Side-chain requirements of an antibody Fv modelled against a ModE family regulator

A tryptophan on a helix, surrounded by charged side chains, was the most distinctive residue of the site studied here. The target was a ModE family transcriptional regulator from Oceanidesulfovibrio, possibly a single domain of it, and the binder was an antibody Fv. All structures and changes in binding described here were computed, and none was measured.

Target: MKRRKPRPSPSPGGRNNGPHPVIRLRLWLETEDGVMLGLGRLLLLEAIRDEGSLKKAAERLGMSYRAAWGKLKTTEEALAEPLLEKVCGGRGYKLTPFAADLVADFRKLYDEVENKAASSAAMFPFAVHRYGE

Starting design: VH: EVQLQESGPSLVKPSQTLSLTCSVTGDSVRSGAWSWIRKFPGNKLEYMGYIRFDGRTKYHPSLKSRISITRDTSKNQYYLQLNSVTTEDTATYYCARFPYDYWGQGTSVTVSS VL: DIVLTQSPATLSVTPGDSVSLSCRASQSVDGNLHWYQQKSHESPRLLIKYAFFSLSGIPSRFSGSGSGTDFTLSINSVETEDFGMYFCQQLDEFPSTFGGGTKLEIK

Modelled complex:
Amino acid sequence: MKRRKPRPSPSPGGRNNGPHPVIRLRLWLETEDGVMLGLGRLLLLEAIRDEGSLKKAAERLGMSYRAAWGKLKTTEEALAEPLLEKVCGGRGYKLTPFAADLVADFRKLYDEVENKAASSAAMFPFAVHRYGE
Amino acid sequence: EVQLQESGPSLVKPSQTLSLTCSVTGDSVRSGAWSWIRKFPGNKLEYMGYIRFDGRTKYHPSLKSRISITRDTSKNQYYLQLNSVTTEDTATYYCARFPYDYWGQGTSVTVSS
Amino acid sequence: DIVLTQSPATLSVTPGDSVSLSCRASQSVDGNLHWYQQKSHESPRLLIKYAFFSLSGIPSRFSGSGSGTDFTLSINSVETEDFGMYFCQQLDEFPSTFGGGTKLEIK
């Protein structure tokens, strides 16, 4: 899940004088056993890819190591696939080829749907902004 | 309510093939990963191997020359075949679903003349 | 193969005691360790997965801790239903392996 930007405080430093709607997307894959993959798990896997460490990824996302570990293992259970492999030389982790492809595919899907939602929001009688702008 | 149940012979002669069936209800062998685990006399547990939703298998190295795990998705069952058994294969055999939150009740197999 | 060493082999206690069961791995398994209870004539029951996470329906008196090579299953205020065998299992490297078990018995 993308980390939500703070909203401005009221003036001086206050909120805008009219509506400031933001379109948000919730998209996830699930089975009968629960969530398989959603934005939160995508963000975790991308952070692990970028940081090379679950601990650093958890820090970047503002979550405890235990929470990140649990989210990773629950995702592996839902996919029946390992998601991390140790880097040659024993320092850190990288995504498995399966996980790297999954992350790329789900990110692409998420972005395409989000773009369509944003472009379609022109049907409203007021401006609608993307989350994180 | 996921349930797993082992079935097969309780007595097998040395050098024969042990064949066991795991019948699964409440879940599909077309998803996840499905394992065989055995418990020897003396409470030692051994992970034997698994079959994945895509049909790929992985076997304990000490067994790889004589073990086969297969499935029949139309019957929602998966199977253990262990060739050339000896008395050292006497154990209780369990089927279990990854991540091992559900186990069968176990079936006792004795290998004896 | 990764060897898991459980200690003690037998632990004799009175109901109400709090106890800790040890599992030590021959190399780091990170947090890839499960804890099981097995009573006579029953299949193993998964108590704690991935070192820390209790399964649904497991009493809160059971908790797991540790990472790397040293792991602990804690039972706060043992009840009579808790007596039986306890096993750890590592899932870090194939083949997965199990500890030799700790028997929890009434004093």

Binder residues are marked HC (heavy chain) or LC (light chain) and numbered sequentially along each chain; unmarked residues belong to the target. In the starting model, the LC covered the tryptophan, W69, and its helical neighbours R66, G70, K73 and E77, and reached the strand residues K86 and Y93. The HC also touched E77 and faced the loop residues D33, A80 and E81.

The first step changed K to N at LC position 49. Per the model, this probably lowered affinity sharply. The framework lysine had rested against E77 and formed a salt bridge with it, whereas the variant could not be placed on the target with confidence. Asparagine is shorter and neutral, and presumably could not replace that pairing.

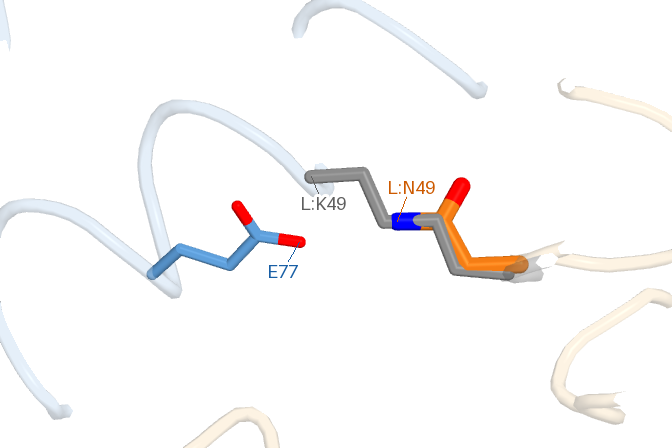
K to N at LC position 49 near E77, overlaid on the earlier pose, with the old side chain gray, the new one orange and target residues blue. Only one of the repeated predictions is pictured each time, with dashes for its possible hydrogen bonds; only those that persist from model to model count as bonds in the text.

Next came Y to M at LC position 50, in CDR-L2. In this model, it appeared to leave the binder far worse at binding. The tyrosine had lain against W69, K73 and E77, with a hydrogen bond to E77 and a backbone hydrogen bond to W69. No reliable pose emerged with methionine, which is flexible and lacks both the ring and the hydroxyl that seemed to suit this partly aromatic, partly charged surface.

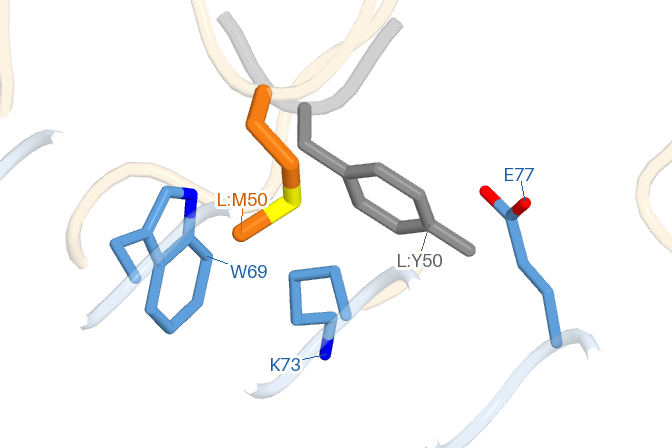
Y to M at LC position 50, overlaid on the earlier pose, with W69, K73 and E77.

The third step substituted K to R at LC position 49. According to the prediction, this variant bound far worse than the starting design. Arginine could in principle have kept the salt bridge to E77, yet its complex was uncertain. Taken with the asparagine result, this suggested that the position needed lysine's slender shape as well as its charge.

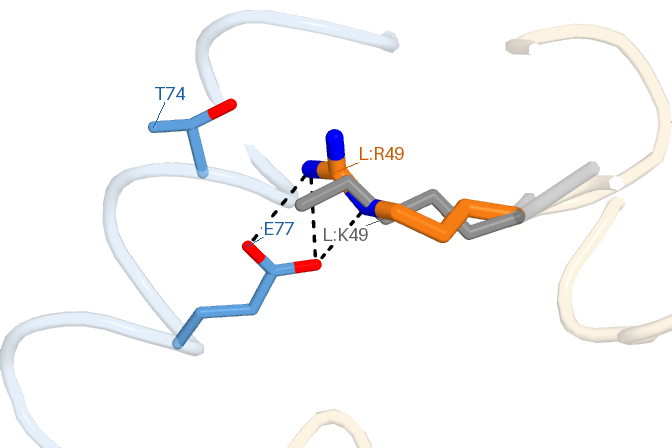
K to R at LC position 49, with T74 and E77.

Two substitutions were then made together, F to T at HC position 53 and R to K at HC position 97. In silico, affinity was on par with the starting design. The threonine lost the contact that phenylalanine had made with A80, while the lysine grazed D33, where arginine had held no consistent contact. LC D30 also gained a salt bridge to K86. Gains and losses may have cancelled, but the effects could not be separated, and neither substitution was kept.

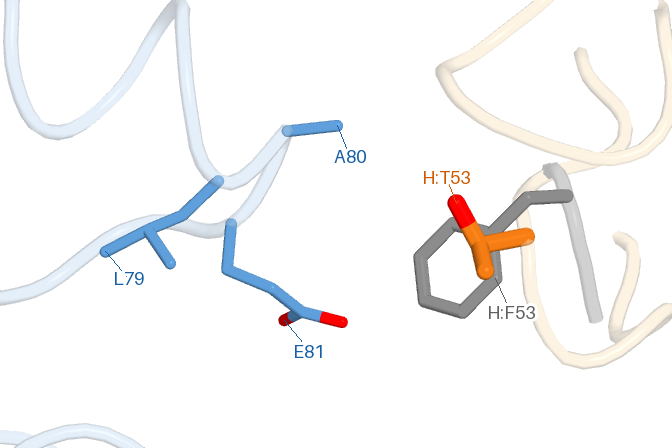
F to T at HC position 53, with L79, A80 and E81.

The following step changed N to Y at LC position 32, in CDR-L1. The model indicated a probable large loss of affinity. The asparagine had sat against W69 and hydrogen-bonded to K73, and the tyrosine variant had no dependable pose. A large ring plausibly crowded a space suited to a compact amide.

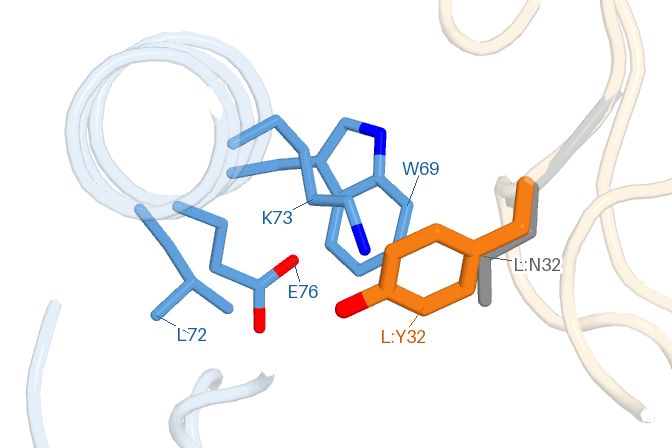
N to Y at LC position 32, overlaid on the earlier pose, with W69, L72, K73 and E76.

The sixth step was F to V at LC position 52, in CDR-L2. In this model, the binder appeared far worse at binding. The phenylalanine had covered R66 and W69 and made a backbone hydrogen bond to R66, but with valine the binding mode was unresolved. Being short and branched next to the backbone, valine may have fallen short of these residues or disturbed the loop.

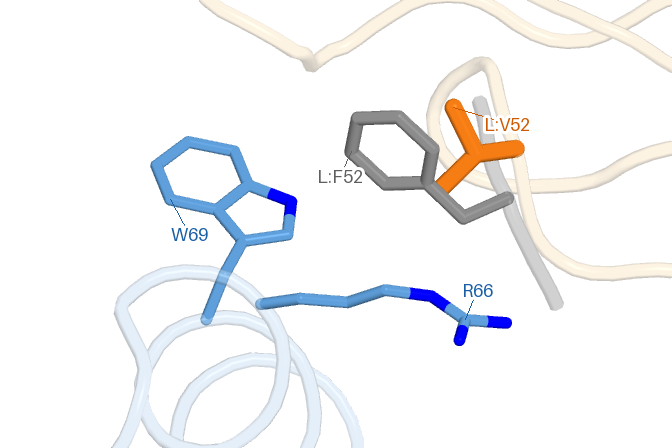
F to V at LC position 52, with R66 and W69.

F to M at LC position 52 followed. This variant was predicted to bind worse than the starting design, though the loss was smaller than with valine. Again no trustworthy pose replaced the contacts with R66 and W69. Methionine is long and nonpolar, so those properties alone seemed insufficient.

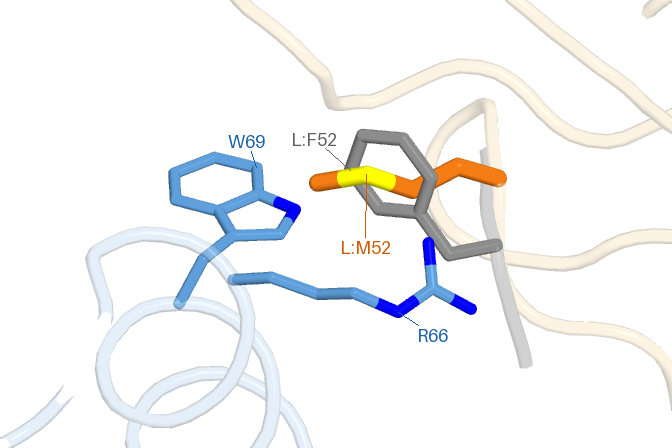
F to M at LC position 52, with R66 and W69.

The eighth step made the substitution F to Q at LC position 52. In silico, affinity declined relative to the starting design. Glutamine can hydrogen-bond to arginine, but the uncertain complex gave no evidence that it did. Its flexible, polar side chain was probably a poor replacement for the firm nonpolar surface beside R66.

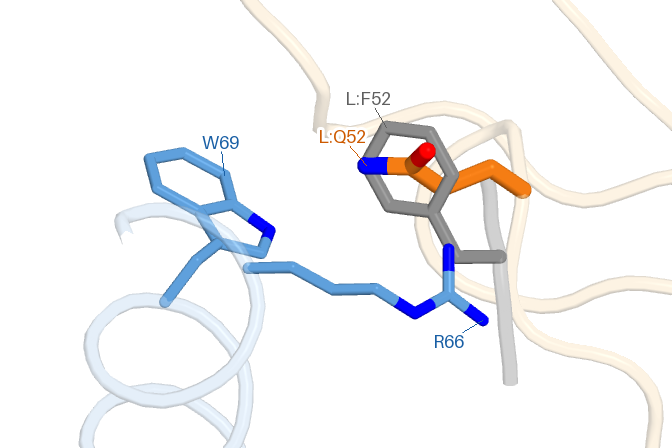
F to Q at LC position 52, with R66 and W69.

The next step changed F to Y at HC position 53, in CDR-H2. Per the model, this probably raised affinity. Phenylalanine had touched only A80; tyrosine kept that contact, extended it to E81 and formed a hydrogen bond with E81. The added hydroxyl apparently suited a loop where a small nonpolar residue adjoined a carboxylate. This variant became the best design so far.

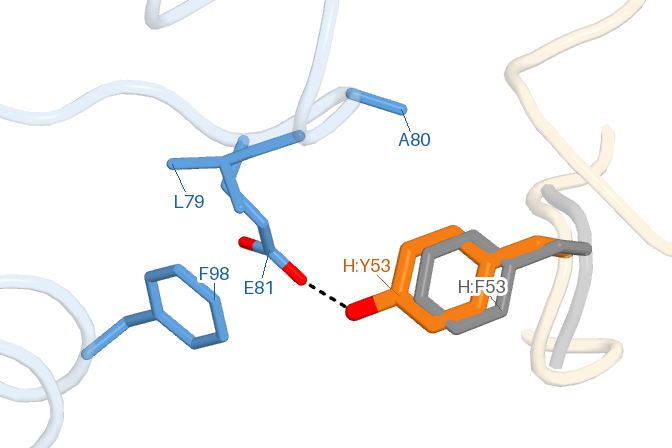
F to Y at HC position 53, with the target's L79, A80, E81 and F98.

On that background, F to L at LC position 52 was tested. In this model, it appeared to leave the binder no better or worse at binding. Leucine gave up the contact with W69 but stayed against R66 and showed a backbone hydrogen bond to it, which phenylalanine lacked in this background. A ring therefore seemed dispensable. Leucine and phenylalanine are both nonpolar and branch at the gamma carbon, a combination absent from valine, methionine and glutamine, although those were tested on the earlier background. The substitution was not adopted at this step.

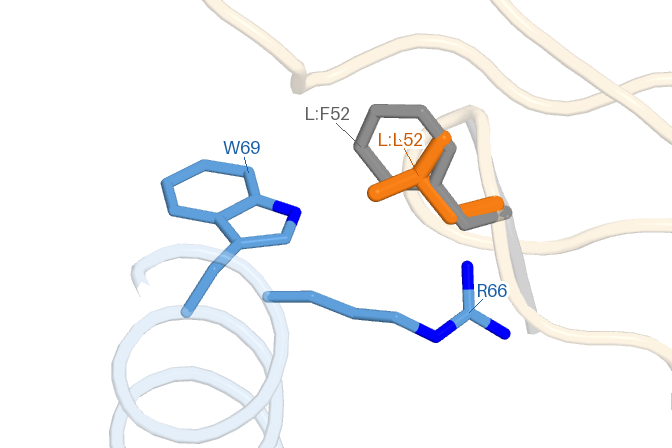
F to L at LC position 52, with R66 and W69.

The eleventh step substituted G to F at HC position 32, in CDR-H1. According to the prediction, the variant bound worse than the best design so far. Glycine had only brushed A80, whereas phenylalanine pressed against D33. The new contact likely covered a carboxylate without offering it a polar partner.

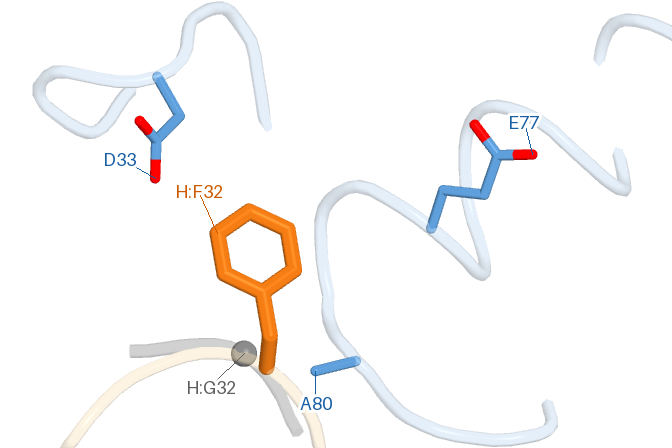
G to F at HC position 32, with D33, E77 and A80.

F to L at HC position 98, in CDR-H3, came next. In silico, affinity fell below that of the best design so far. The phenylalanine had leaned on E77, and leucine made no lasting contact with the target. The longer, flatter ring was apparently needed to reach the helix.

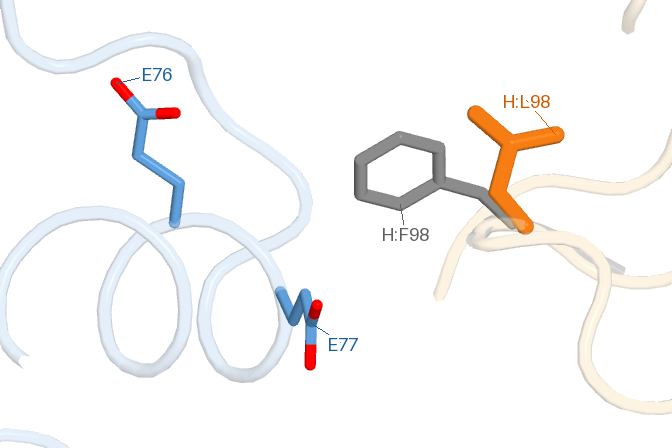
F to L at HC position 98, with E76 and E77.

The thirteenth step combined G to K at HC position 32 with F to L at LC position 52. Per the model, the pair probably improved affinity. Where glycine had scarcely met A80, lysine formed a salt bridge with D33. Leucine again traded the W69 contact for a backbone hydrogen bond while remaining against R66. Because leucine alone had been neutral on the same background, lysine was the likelier source of the gain, though it was not tested alone. The contrast with phenylalanine at HC position 32 suggested that D33 called for complementary charge rather than bulk. Both substitutions were carried forward.

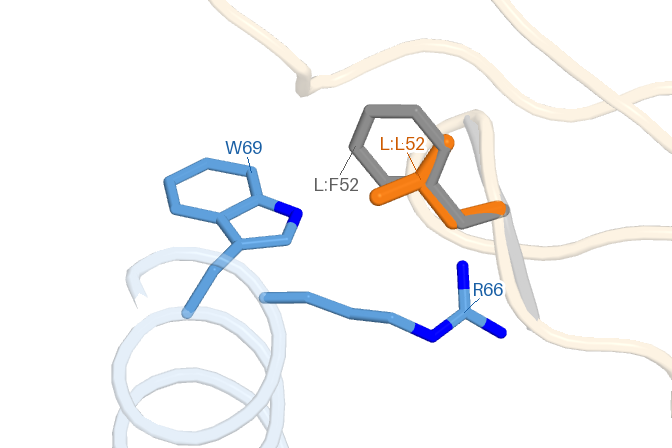
F to L at LC position 52, with R66 and W69.

R to K at HC position 52, in CDR-H2, was then introduced. In this model, it appeared to leave the binder better at binding. Arginine had by then retained only its salt bridge to E81. Lysine kept this and restored a hydrogen bond to the backbone of A80, while HC R56 gained its own salt bridge to E81. The smaller charged group may have let both residues approach the loop. This variant became the best design so far.

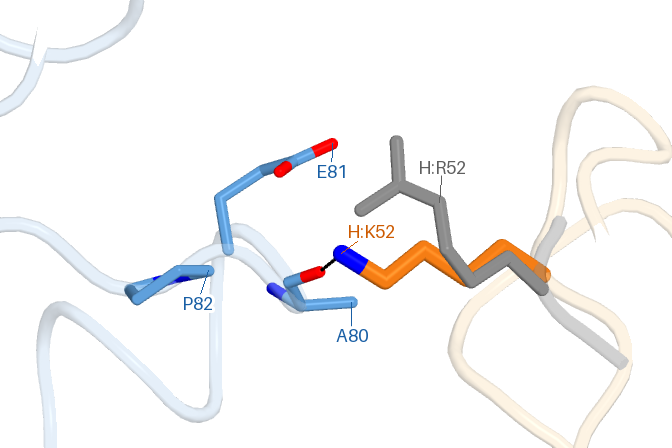
R to K at HC position 52, with A80, E81 and P82.

Another step changed D to N at HC position 54. According to the prediction, the variant bound about as well as the best design so far. The aspartate had lain close to the like charge of E81, which the neutral asparagine only skimmed. However, the hydrogen bond from HC K52 to A80 and the salt bridge from HC R56 to E81 both disappeared, perhaps offsetting the relief of repulsion. The aspartate was retained.

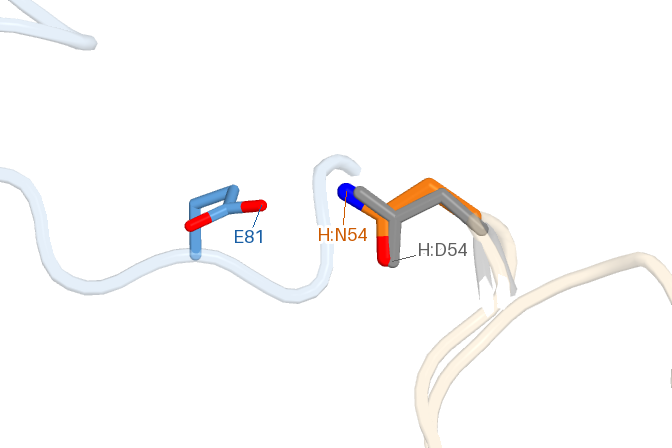
D to N at HC position 54, with E81.

The best design overall carried G to K at HC position 32, R to K at HC position 52, F to Y at HC position 53 and F to L at LC position 52. It was predicted to bind far better than the starting design, with moderate confidence in the modelled interface.

Final design: VH: EVQLQESGPSLVKPSQTLSLTCSVTGDSVRSKAWSWIRKFPGNKLEYMGYIKYDGRTKYHPSLKSRISITRDTSKNQYYLQLNSVTTEDTATYYCARFPYDYWGQGTSVTVSS VL: DIVLTQSPATLSVTPGDSVSLSCRASQSVDGNLHWYQQKSHESPRLLIKYALFSLSGIPSRFSGSGSGTDFTLSINSVETEDFGMYFCQQLDEFPSTFGGGTKLEIK

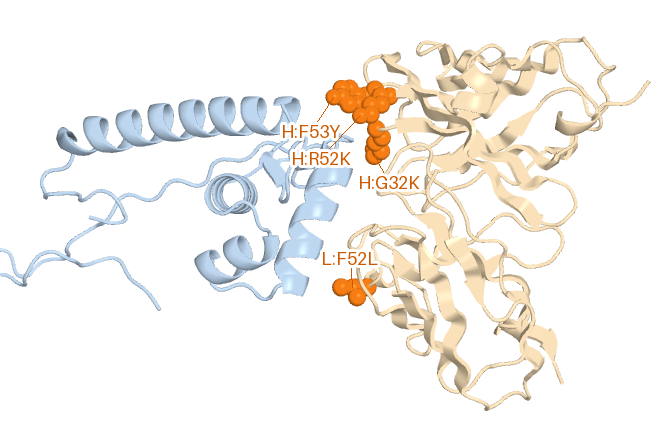
The whole final complex, with the target pale blue, the binder pale orange and side chains that differ from the start as orange spheres.

Against the helix bearing W69, the predictions favored preserving a close fit: lysine at LC position 49 for E77, tyrosine at LC position 50 across W69, K73 and E77, a compact asparagine at LC position 32, and phenylalanine at HC position 98. Beside R66, LC position 52 accepted phenylalanine or leucine. The models disfavored shortening or enlarging the lysine, adding bulk at LC position 32, replacing the rings at LC position 50 and HC position 98 with nonaromatic side chains, and using short or flexible residues at LC position 52.

At the acidic loops, the predictions favored positive charge and hydrogen-bond donors: lysine at HC position 32 for D33, and lysine at HC position 52 with tyrosine at HC position 53 for A80 and E81, supported by HC R56. A nonpolar ring against D33 was best avoided, and removing a like charge near E81 brought no predicted benefit when neighbouring bonds were lost with it.